Student: Which surface of the target does this minibinder cover? The target is bacterial shikimate kinase: MCRCVVSGLFPRSLGYCKLDPQMEQKNKRIVLTGFMGVGKSTVARHLSRLTAKRYADLDDEIERISGSTIKRIVEEDGIDQFRALETEVLADLLKDGRTSIISLGGGAWITEKNRSMIKSNGVVAVWLETTFDHCWRNIRFSRKERPLVKNKRQAKRLFEEREKVYCLADWHFVIDRGYNSFDIAQRIAADVFSIDARRSGRRRKRL
The starting binder is: MESREAERLFNEILRYVRAEFSDPEDLEEAARLLFELRKRFGPEKMREFLAEVLRSGARAALRRFRAEVEEAERRE

Structure prediction before any mutation:
Amino acid sequence: MCRCVVSGLFPRSLGYCKLDPQMEQKNKRIVLTGFMGVGKSTVARHLSRLTAKRYADLDDEIERISGSTIKRIVEEDGIDQFRALETEVLADLLKDGRTSIISLGGGAWITEKNRSMIKSNGVVAVWLETTFDHCWRNIRFSRKERPLVKNKRQAKRLFEEREKVYCLADWHFVIDRGYNSFDIAQRIAADVFSIDARRSGRRRKRL
Amino acid sequence: MESREAERLFNEILRYVRAEFSDPEDLEEAARLLFELRKRFGPEKMREFLAEVLRSGARAALRRFRAEVEEAERRE
């Protein structure tokens, strides 16, 4: 008889083998969503290290598979073709199952078909929420080209419209003033993956 | 502090909502309403929403607090 210990419920589990609910949390896969400039890739890298799980950036995968930049795809083939390709590449990542942390571009979550696909694959959505000013500071200093953003006023309108869809994510994590992407990643690891990387046996992975 | 409390409240309320609702449209309505309550009124209104969820269930809370958002929109 296999014995699976449920934390804090020791005395009543005589001879019983049950799947540990924490194992289901540890096998969880997520997508990270949020406005451009919020720092999704930095959080994803920290989270990958904390959880020992593979991550991918959806936009990077699109560019790798197509052999072209997203800017060029949109200019030459149009936004509708880009969105179709985005959905196809997302579907492949979800089907593959080897990537547990997927960083979405700012528009991928906005597409209803993509949200439905993420949900049907049992993948949890995590919104990294912050202020427009935080995002705009990062956009302004970034070397990346963002075809849907021409100026601050347009960017703010897009931010406000997209928040109405980002809020549909399963988990929300707010990035405060004094932003620390490592602290955010630790909170996600704890709450979504059930991994406490601070004081438990998880710390021993670093030794 | 206020943003960390809003985060905890949002995530806690969504767990209760998901335990009560299975229809995706109900879940989406709840998430949008909760976000609007936070944006318009701040975390105190979120605490009131949670209290109503605990007292009367998520559907009752949605009905009551949708009316508050709609009233605020009429004054715009």
């Amino acid at each position: 008889m296999c014995r699976c210990v449920v934390s804090g419920l020791f005395p009543r589990s005589l001879g019983y083998c049950k799947l540990d609910p924490q194992m289901e949390q540890k096998n969880k896969r997520i997508v990270l969503t949020g406005f451009m400039g919020v720092g999704k890739s930095t959080v994803a890298r920290h989270l990958s290290r904390l959880t020992a799980k593979r991550y991918a950036d959806l936009d990077d995968e699109i560019e790798r598979i197509s052999g072209s930049t997203i800017k060029r795809i949109v200019e030459e083939d149009g936004i509708d073709q880009f969105r179709a390709l985005e959905t196809e590449v997302l579907a492949d990542l979800l089907k593959d199952g080897r990537t547990s942390i997927i960083s979405l571009g700012g528009g991928a979550w906005i597409t209803e078909k993509n949200r439905s696909m993420i949900k049907s694959n049992g993948v949890v959505a995590v919104w990294l929420e912050t202020t427009f000013d935080h995002c705009w500071r990062n956009i302004r200093f970034s070397r990346k080209e963002r075809p849907l953003v021409k100026n601050k006023r347009q960017a703010k309108r897009l931010f406000e419209e997209r928040e109405k869809v980002y809020c549909l994510a399963d988990w929300h994590f707010v990035i405060d003033r004094g932003y620390n992407s490592f602290d955010i990643a630790q909170r996600i690891a704890a709450d979504v993956f059930s991994i406490d990387a601070r004081r438990s046996g998880r710390r021993r992975k670093r030794l | 502090m206020e943003s960390r409390e809003a985060e905890r409240l949002f995530n806690e309320i969504l767990r209760y909502v998901r335990a009560e609702f299975s229809d995706p449209e109900d879940l989406e309505e709840a998430a949008r309403l909760l976000f609007e309550l936070r944006k318009r009124f701040g975390p105190e209104k979120m605490r009131e929403f949670l209290a109503e969820v605990l007292r009367s269930g998520a559907r009752a809370a949605l009905r009551r607090f949708r009316a508050e958002v709609e009233e605020a929109e009429r004054r715009e």

Tutor: It covers a stretch of strand and the neighbouring helices and loop. Binder helix 1 runs along the target's D170 to V174, while helix 2 lies against the target's W127, C167 and L168 and forms salt bridges with its E129 and E163. All structures and effects discussed here are a model's predictions, plausible but untested by experiment.

Student: Is any binding penalty predicted from F35→Y?

Tutor: None; it's a predicted bonus. On helix 2, tyrosine keeps phenylalanine's contacts with the target's W127, E163 and C167, reaches E129 and hydrogen-bonds to E163. A ring with a polar tip probably suits this partly acidic patch, though the binder also shifts. This design becomes the incumbent, the best so far, on which further substitutions are made.

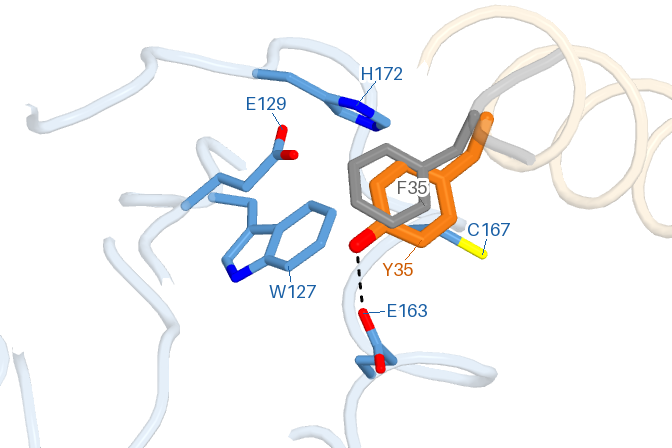
F35→Y by target W127, E129, E163, C167 and H172 (blue), with the old side chain (gray) laid onto the pose of the new (orange). The close-ups each come from a single predicted structure, whose polar contacts are dashed; the text follows the consensus of the predictions, so the two can differ.

Student: Categorise the prediction for R8→Y + Y35→I: affinity-enhancing, affinity-reducing or affinity-neutral.

Tutor: Strongly affinity-reducing, as modelled. Position 8 on helix 1 loses its salt bridge to the target's D191. I35 still touches the target's W127 and C167 but leaves E129 and E163, probably because it is short and has no hydroxyl. Either substitution could contribute.

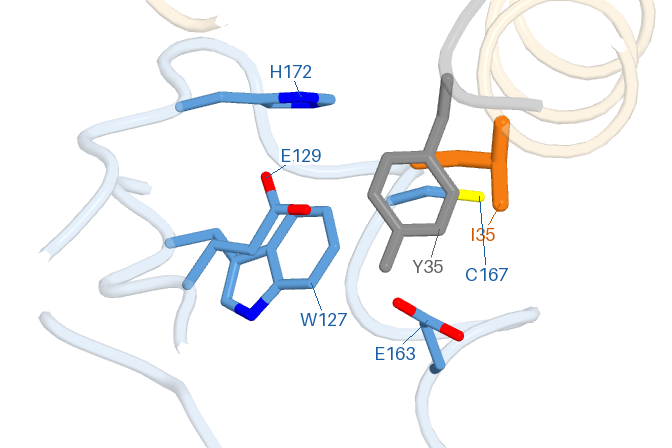
Y35→I beside target W127, E129, E163, C167 and H172.

Student: In short, what is the expected effect of R18→Q + Y35→F?

Tutor: Essentially none is expected, so the incumbent stays. Q18 on helix 1 replaces a salt bridge to the target's D170 with a hydrogen bond, and F35 loses the hydrogen bond to the target's E163. Given tyrosine's earlier advantage, glutamine may be compensating, but the contacts don't settle it.

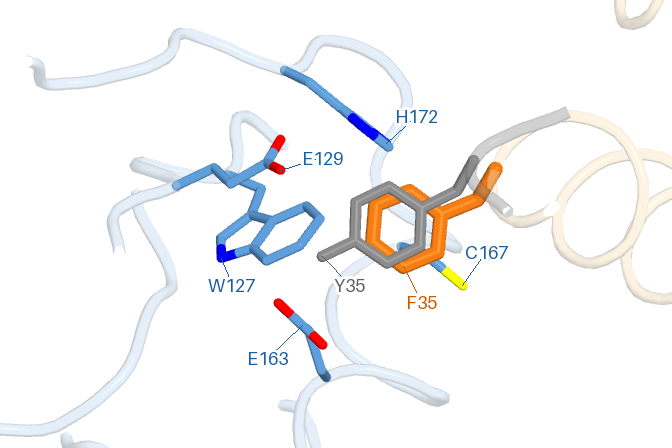
Y35→F beside target W127, E129, E163, C167 and H172.

Student: Is E28→K predicted to strengthen or weaken binding?

Tutor: Predicted to weaken it greatly. Both side chains rest on the target's L168 from helix 2, so that contact doesn't explain it. The charge reversal may act by repositioning the binder, whose R4 loses the target's D191 and whose Y35 leaves the target's E129.

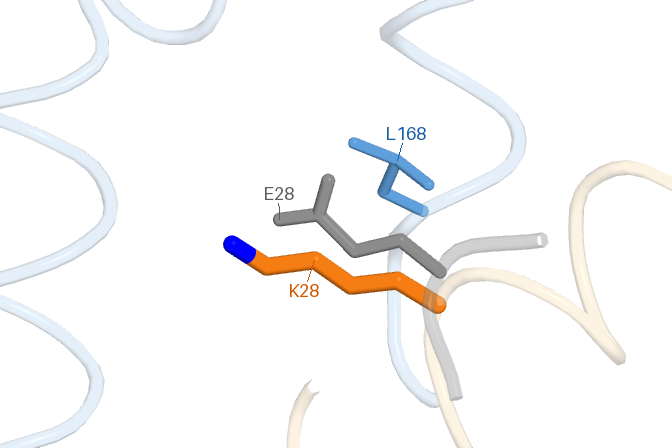
E28→K next to target L168.

Student: Can R8→N + R47→N be regarded as beneficial for engaging the target?

Tutor: No, it is predicted to be inconsequential. N8 exchanges the salt bridge with the target's D191 for a hydrogen bond to its R187, so arginine seems replaceable here. Position 47 on helix 3 has no lasting contact in either form.

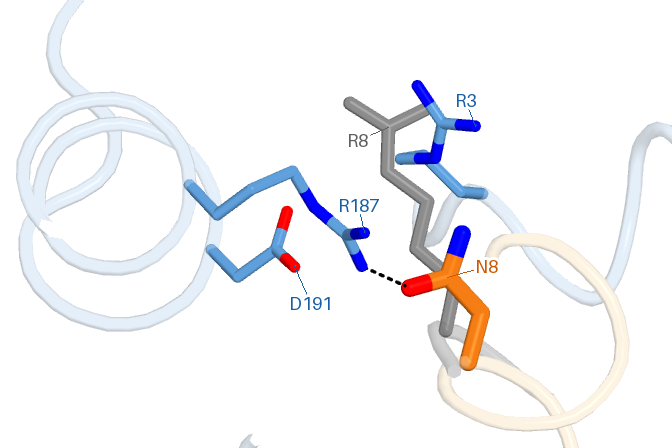
R8→N with target R3, R187 and D191.

Student: Is R8→D + R15→S + E20→A tolerated without loss of predicted affinity?

Tutor: No, predicted affinity falls. All three lie on helix 1. D8 puts a negative charge near the target's D191, formerly a salt-bridge partner. S15 gives up arginine's contact with the target's W171 and its hydrogen bond to the D170 backbone. Position 20 stays unengaged, so repulsion and lost reach are the likelier causes.

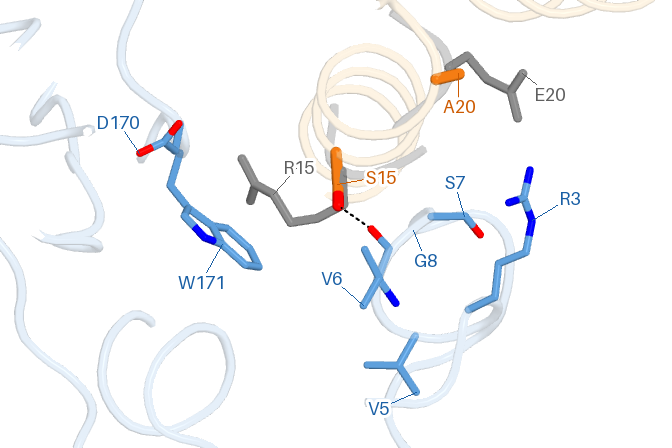
R15→S + E20→A with target residues including R3, V5, D170 and W171.

Student: Any computed binding penalty from R15→M + K39→N?

Tutor: Yes, a large computed penalty. M15 loses hold of the target's D170 and W171, while neutral N39 on helix 2 cannot keep the salt bridge to the target's E163. Both helices lose an attachment, and their shares of the cost can't be separated.

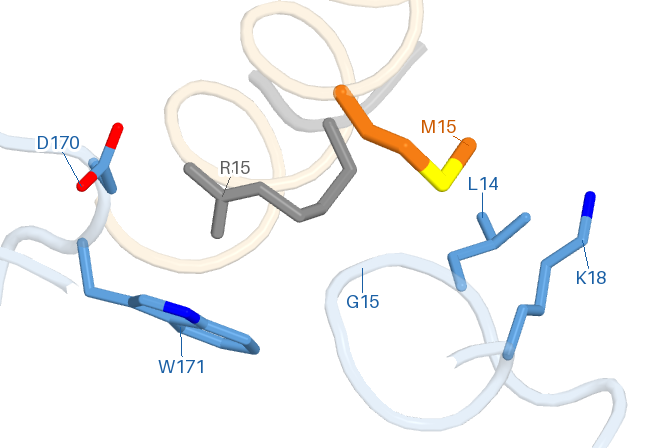
R15→M with target L14, G15, K18, D170 and W171.

Student: How would you categorise the modelled effect of F41→L?

Tutor: Affinity-neutral in the model. This helix 2 position makes no sustained contact with the target either way. The binder's Y35 gains a hydrogen bond to the target's E129, but the incumbent stands.

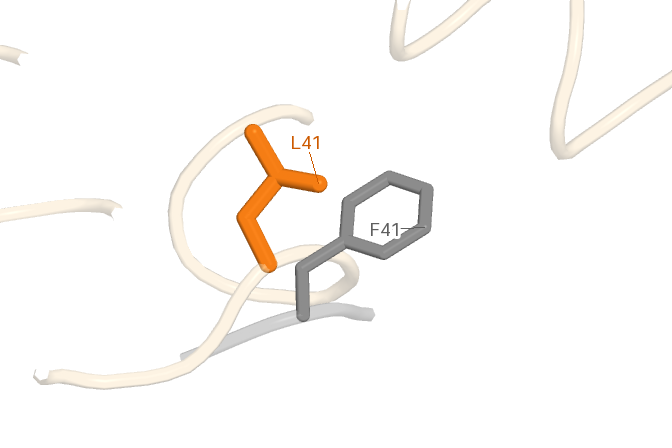
F41→L, with no target residue near enough to draw.

Student: Briefly, what should I expect from R32→M?

Tutor: Expect sharply diminished binding. R32 on helix 2 lies against the target's C167 and L168 and hydrogen-bonds to its K164 backbone. Methionine, which has no donor in its side chain, keeps only L168, and the binder moves. Hydrophobic contact alone seems insufficient here.

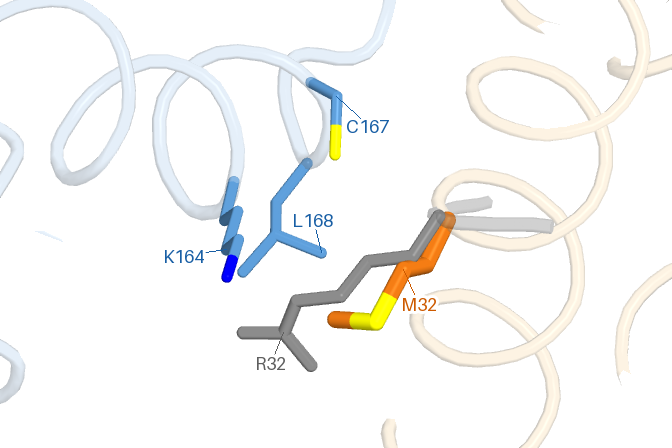
R32→M by target K164, C167 and L168.

Student: Is P24→F + A31→K predicted to strengthen or weaken binding?

Tutor: Predicted to strengthen it, and both helix 2 substitutions enter the incumbent. Where proline made no lasting contact, F24 lies on the target helix bearing E112, R115 and S116. K31 keeps alanine's contact with the target's L168, adding a hydrogen bond to that backbone and a salt bridge to D170. The binder resettles, and its E28 pairs with the target's R115. The wider footprint probably helps, though neither substitution is tested alone.

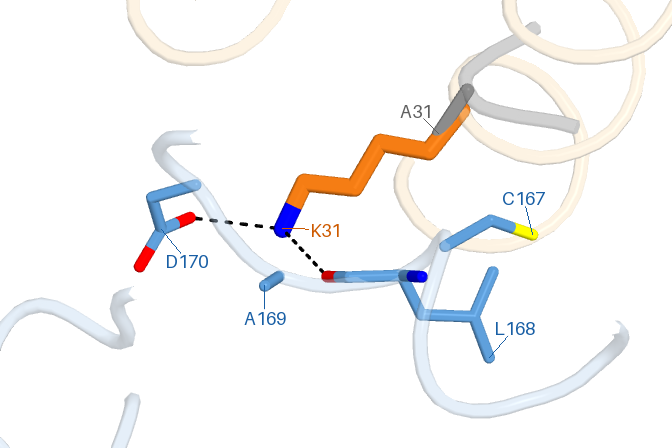
A31→K with target C167, L168, A169 and D170.

Student: Can F10→Q + L14→N + E20→R be regarded as beneficial?

Tutor: Yes, it is predicted to be beneficial, and this design becomes the incumbent. On helix 1, Q10 retains the contact with the target's H172. N14 trades leucine's contact with that histidine for hydrogen bonds to the target's backbone at A169 and D170, while R20 has no stable partner. A small amide plausibly suits exposed loop backbone, but the credit belongs to the set.

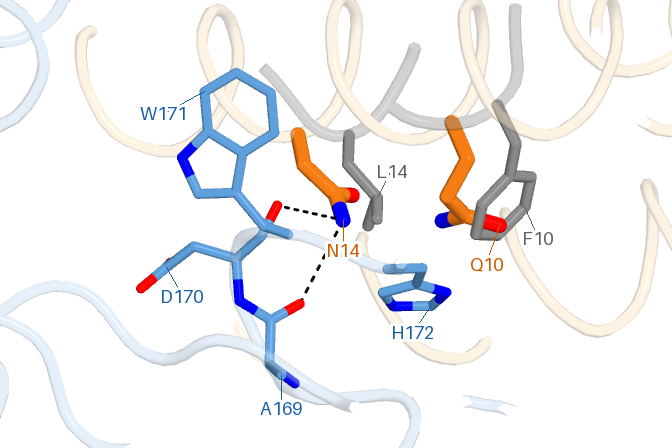
L14→N + F10→Q beside target A169, D170, W171 and H172.

Student: Is R15→E + R18→L tolerated without loss of modelled affinity?

Tutor: No, modelled affinity drops. E15 leaves the target's M23 and W171 and sits near its like-charged E24. In the incumbent, R18 forms salt bridges with the target's D20 and D170 and hydrogen-bonds to its Q22; leucine keeps none of this. Removing positive charge probably suits this acidic region poorly.

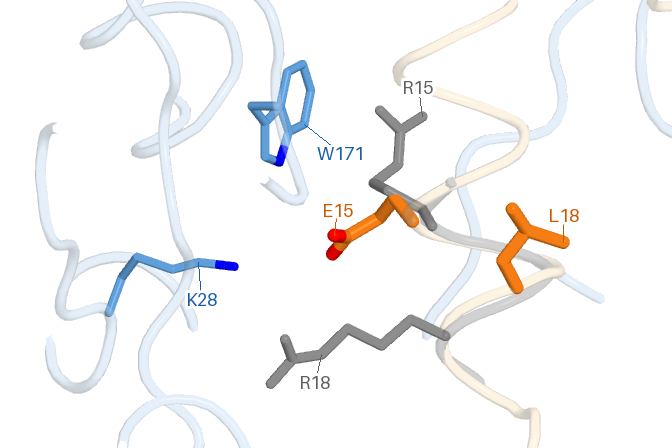
R18→L + R15→E near target K28 and W171, with the old binder laid onto the new pose.

Student: Any predicted penalty from R18→M alone?

Tutor: Yes, a penalty is predicted. Methionine still touches the target's D170, but the salt bridges and the bond to its Q22 are gone. This single substitution suggests that a long side chain cannot stand in for arginine's charged, hydrogen-bonding tip in this design.

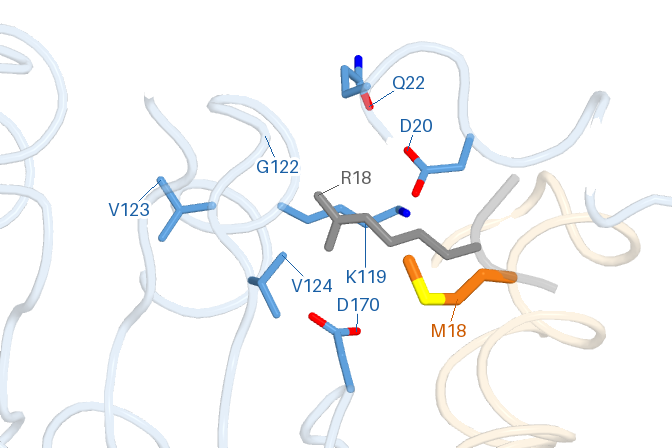
R18→M among target residues including D20, Q22, K119 and D170.

Student: Categorise the prediction for Y16→G + F24→R.

Tutor: Affinity-reducing, as computed. R24 gains a salt bridge to the target's E112 but gives up the ring's contacts with its R115, S116 and K119. G16 loses a glancing touch on the target's L19, and glycine may also loosen helix 1. Either change could outweigh the new charge pair.

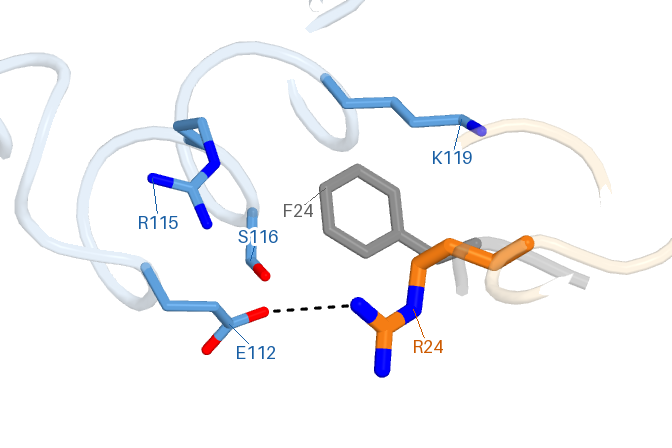
F24→R by target E112, R115, S116 and K119.

Student: For a short answer, what is the expected effect of L54→Y?

Tutor: No real effect is expected. Leucine on helix 3 has no regular contact, and tyrosine only grazes the target's L14. The binder's E12 and I13 slip off the target's F10 at no evident net cost.

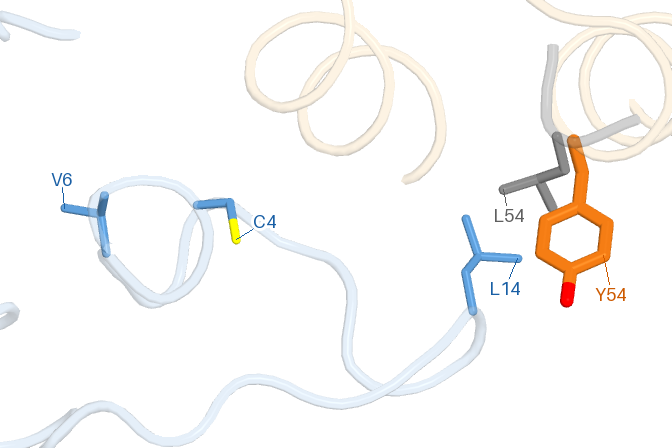
L54→Y near target C4, V6 and L14.

Student: Is E7→L + A19→K + R55→N predicted to strengthen or weaken binding?

Tutor: Neither; predicted binding stays about the same. L7 on helix 1 loses the salt bridge to the target's R187 but keeps V174 and adds H172, perhaps an even trade. K19 merely brushes the target's Y16 and L19, where alanine sat against L19 and D20. Position 55 on helix 3 remains unengaged.

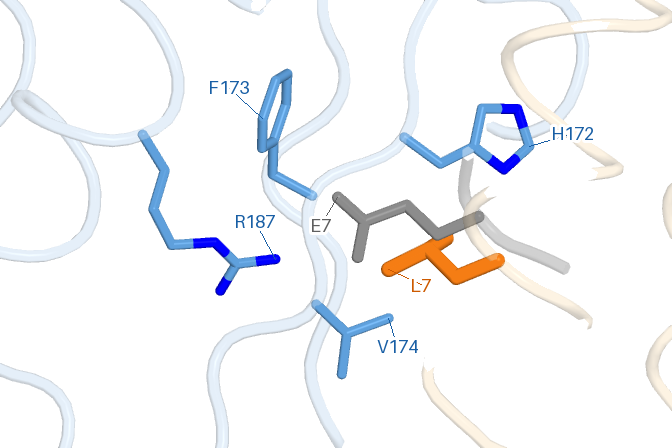
E7→L with target H172, F173, V174 and R187.

Student: Can E12→L + R20→S + L54→P be regarded as beneficial?

Tutor: No, it is predicted to be detrimental. L12 on helix 1 loses contact with the target's F10, and as the binder shifts, its N14 loses the bond to the target's A169. Positions 20 and 54 have no lasting contacts before or after. Proline may disrupt helix 3, though the contacts cannot establish that.

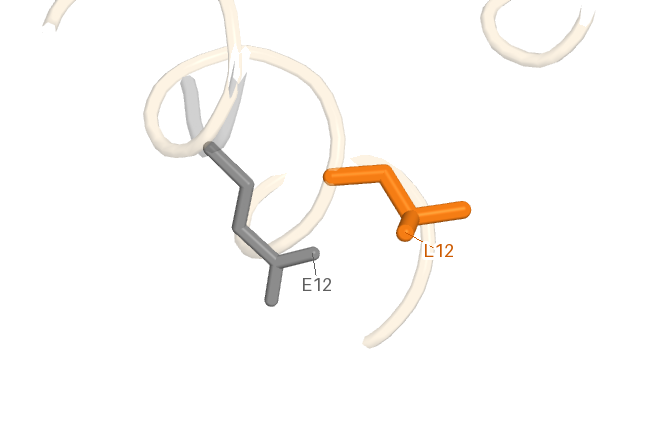
E12→L, with the old binder laid onto the new pose and no target residue close enough to draw.

Student: Is R15→I tolerated without loss of predicted affinity?

Tutor: Yes, with predicted affinity about unchanged, so the incumbent stays. Isoleucine loses the target's M23 but keeps its W171. Serine, methionine and glutamate all lost that tryptophan in poorer designs, so touching it may matter more than positive charge, although those designs carried other substitutions.

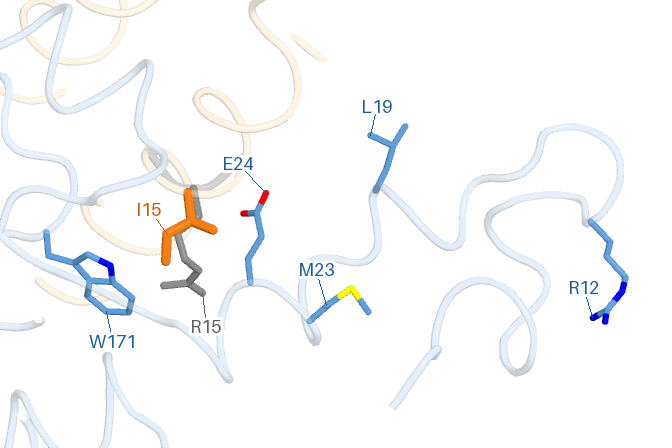
R15→I among target R12, L19, M23, E24 and W171.

Student: Which design is best overall?

Tutor: The one carrying F10→Q + L14→N + E20→R + P24→F + A31→K + F35→Y. It is predicted to bind far better than the start, with a confidently modelled interface. Its sequence is: MESREAERLQNEINRYVRARFSDFEDLEEAKRLLYELRKRFGPEKMREFLAEVLRSGARAALRRFRAEVEEAERRE

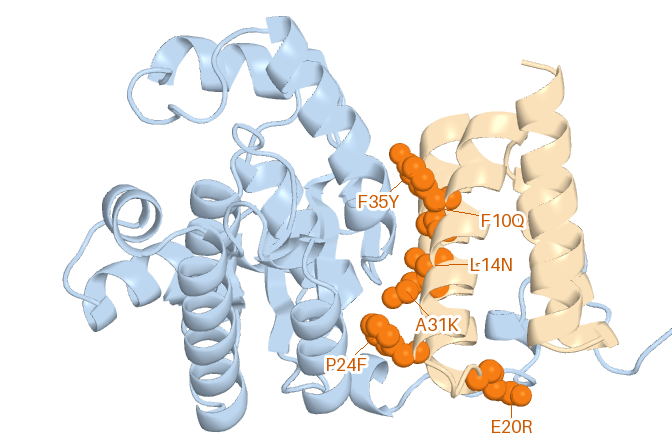
The whole final complex, with the target pale blue, the binder pale orange and side chains that differ from the start as orange spheres.

Student: What does this target want from a binder?

Tutor: The predictions favor two helices converging on the target's L168 to H172. On helix 1, they favor an amide at 14 to bond with the target's backbone, a side chain at 15 that reaches its W171, and arginine at 18 between its D20 and D170. On helix 2, they favor an aromatic ring at 24 against the target helix around R115, lysine at 31 for the target's L168 and D170, and tyrosine at 35 for its W127 and E163. The evidence for 14, 24 and 31 comes from combined substitutions.

They also favor keeping the binder's E28 and R32, and possibly K39, while positions 7, 41, 47 and 55 accept the changes tried. They argue against lysine at 28 and methionine at 18 or 32 and, less certainly, against acidic residues at 8 or 15 facing the target's own acids, or glycine and proline within the helices.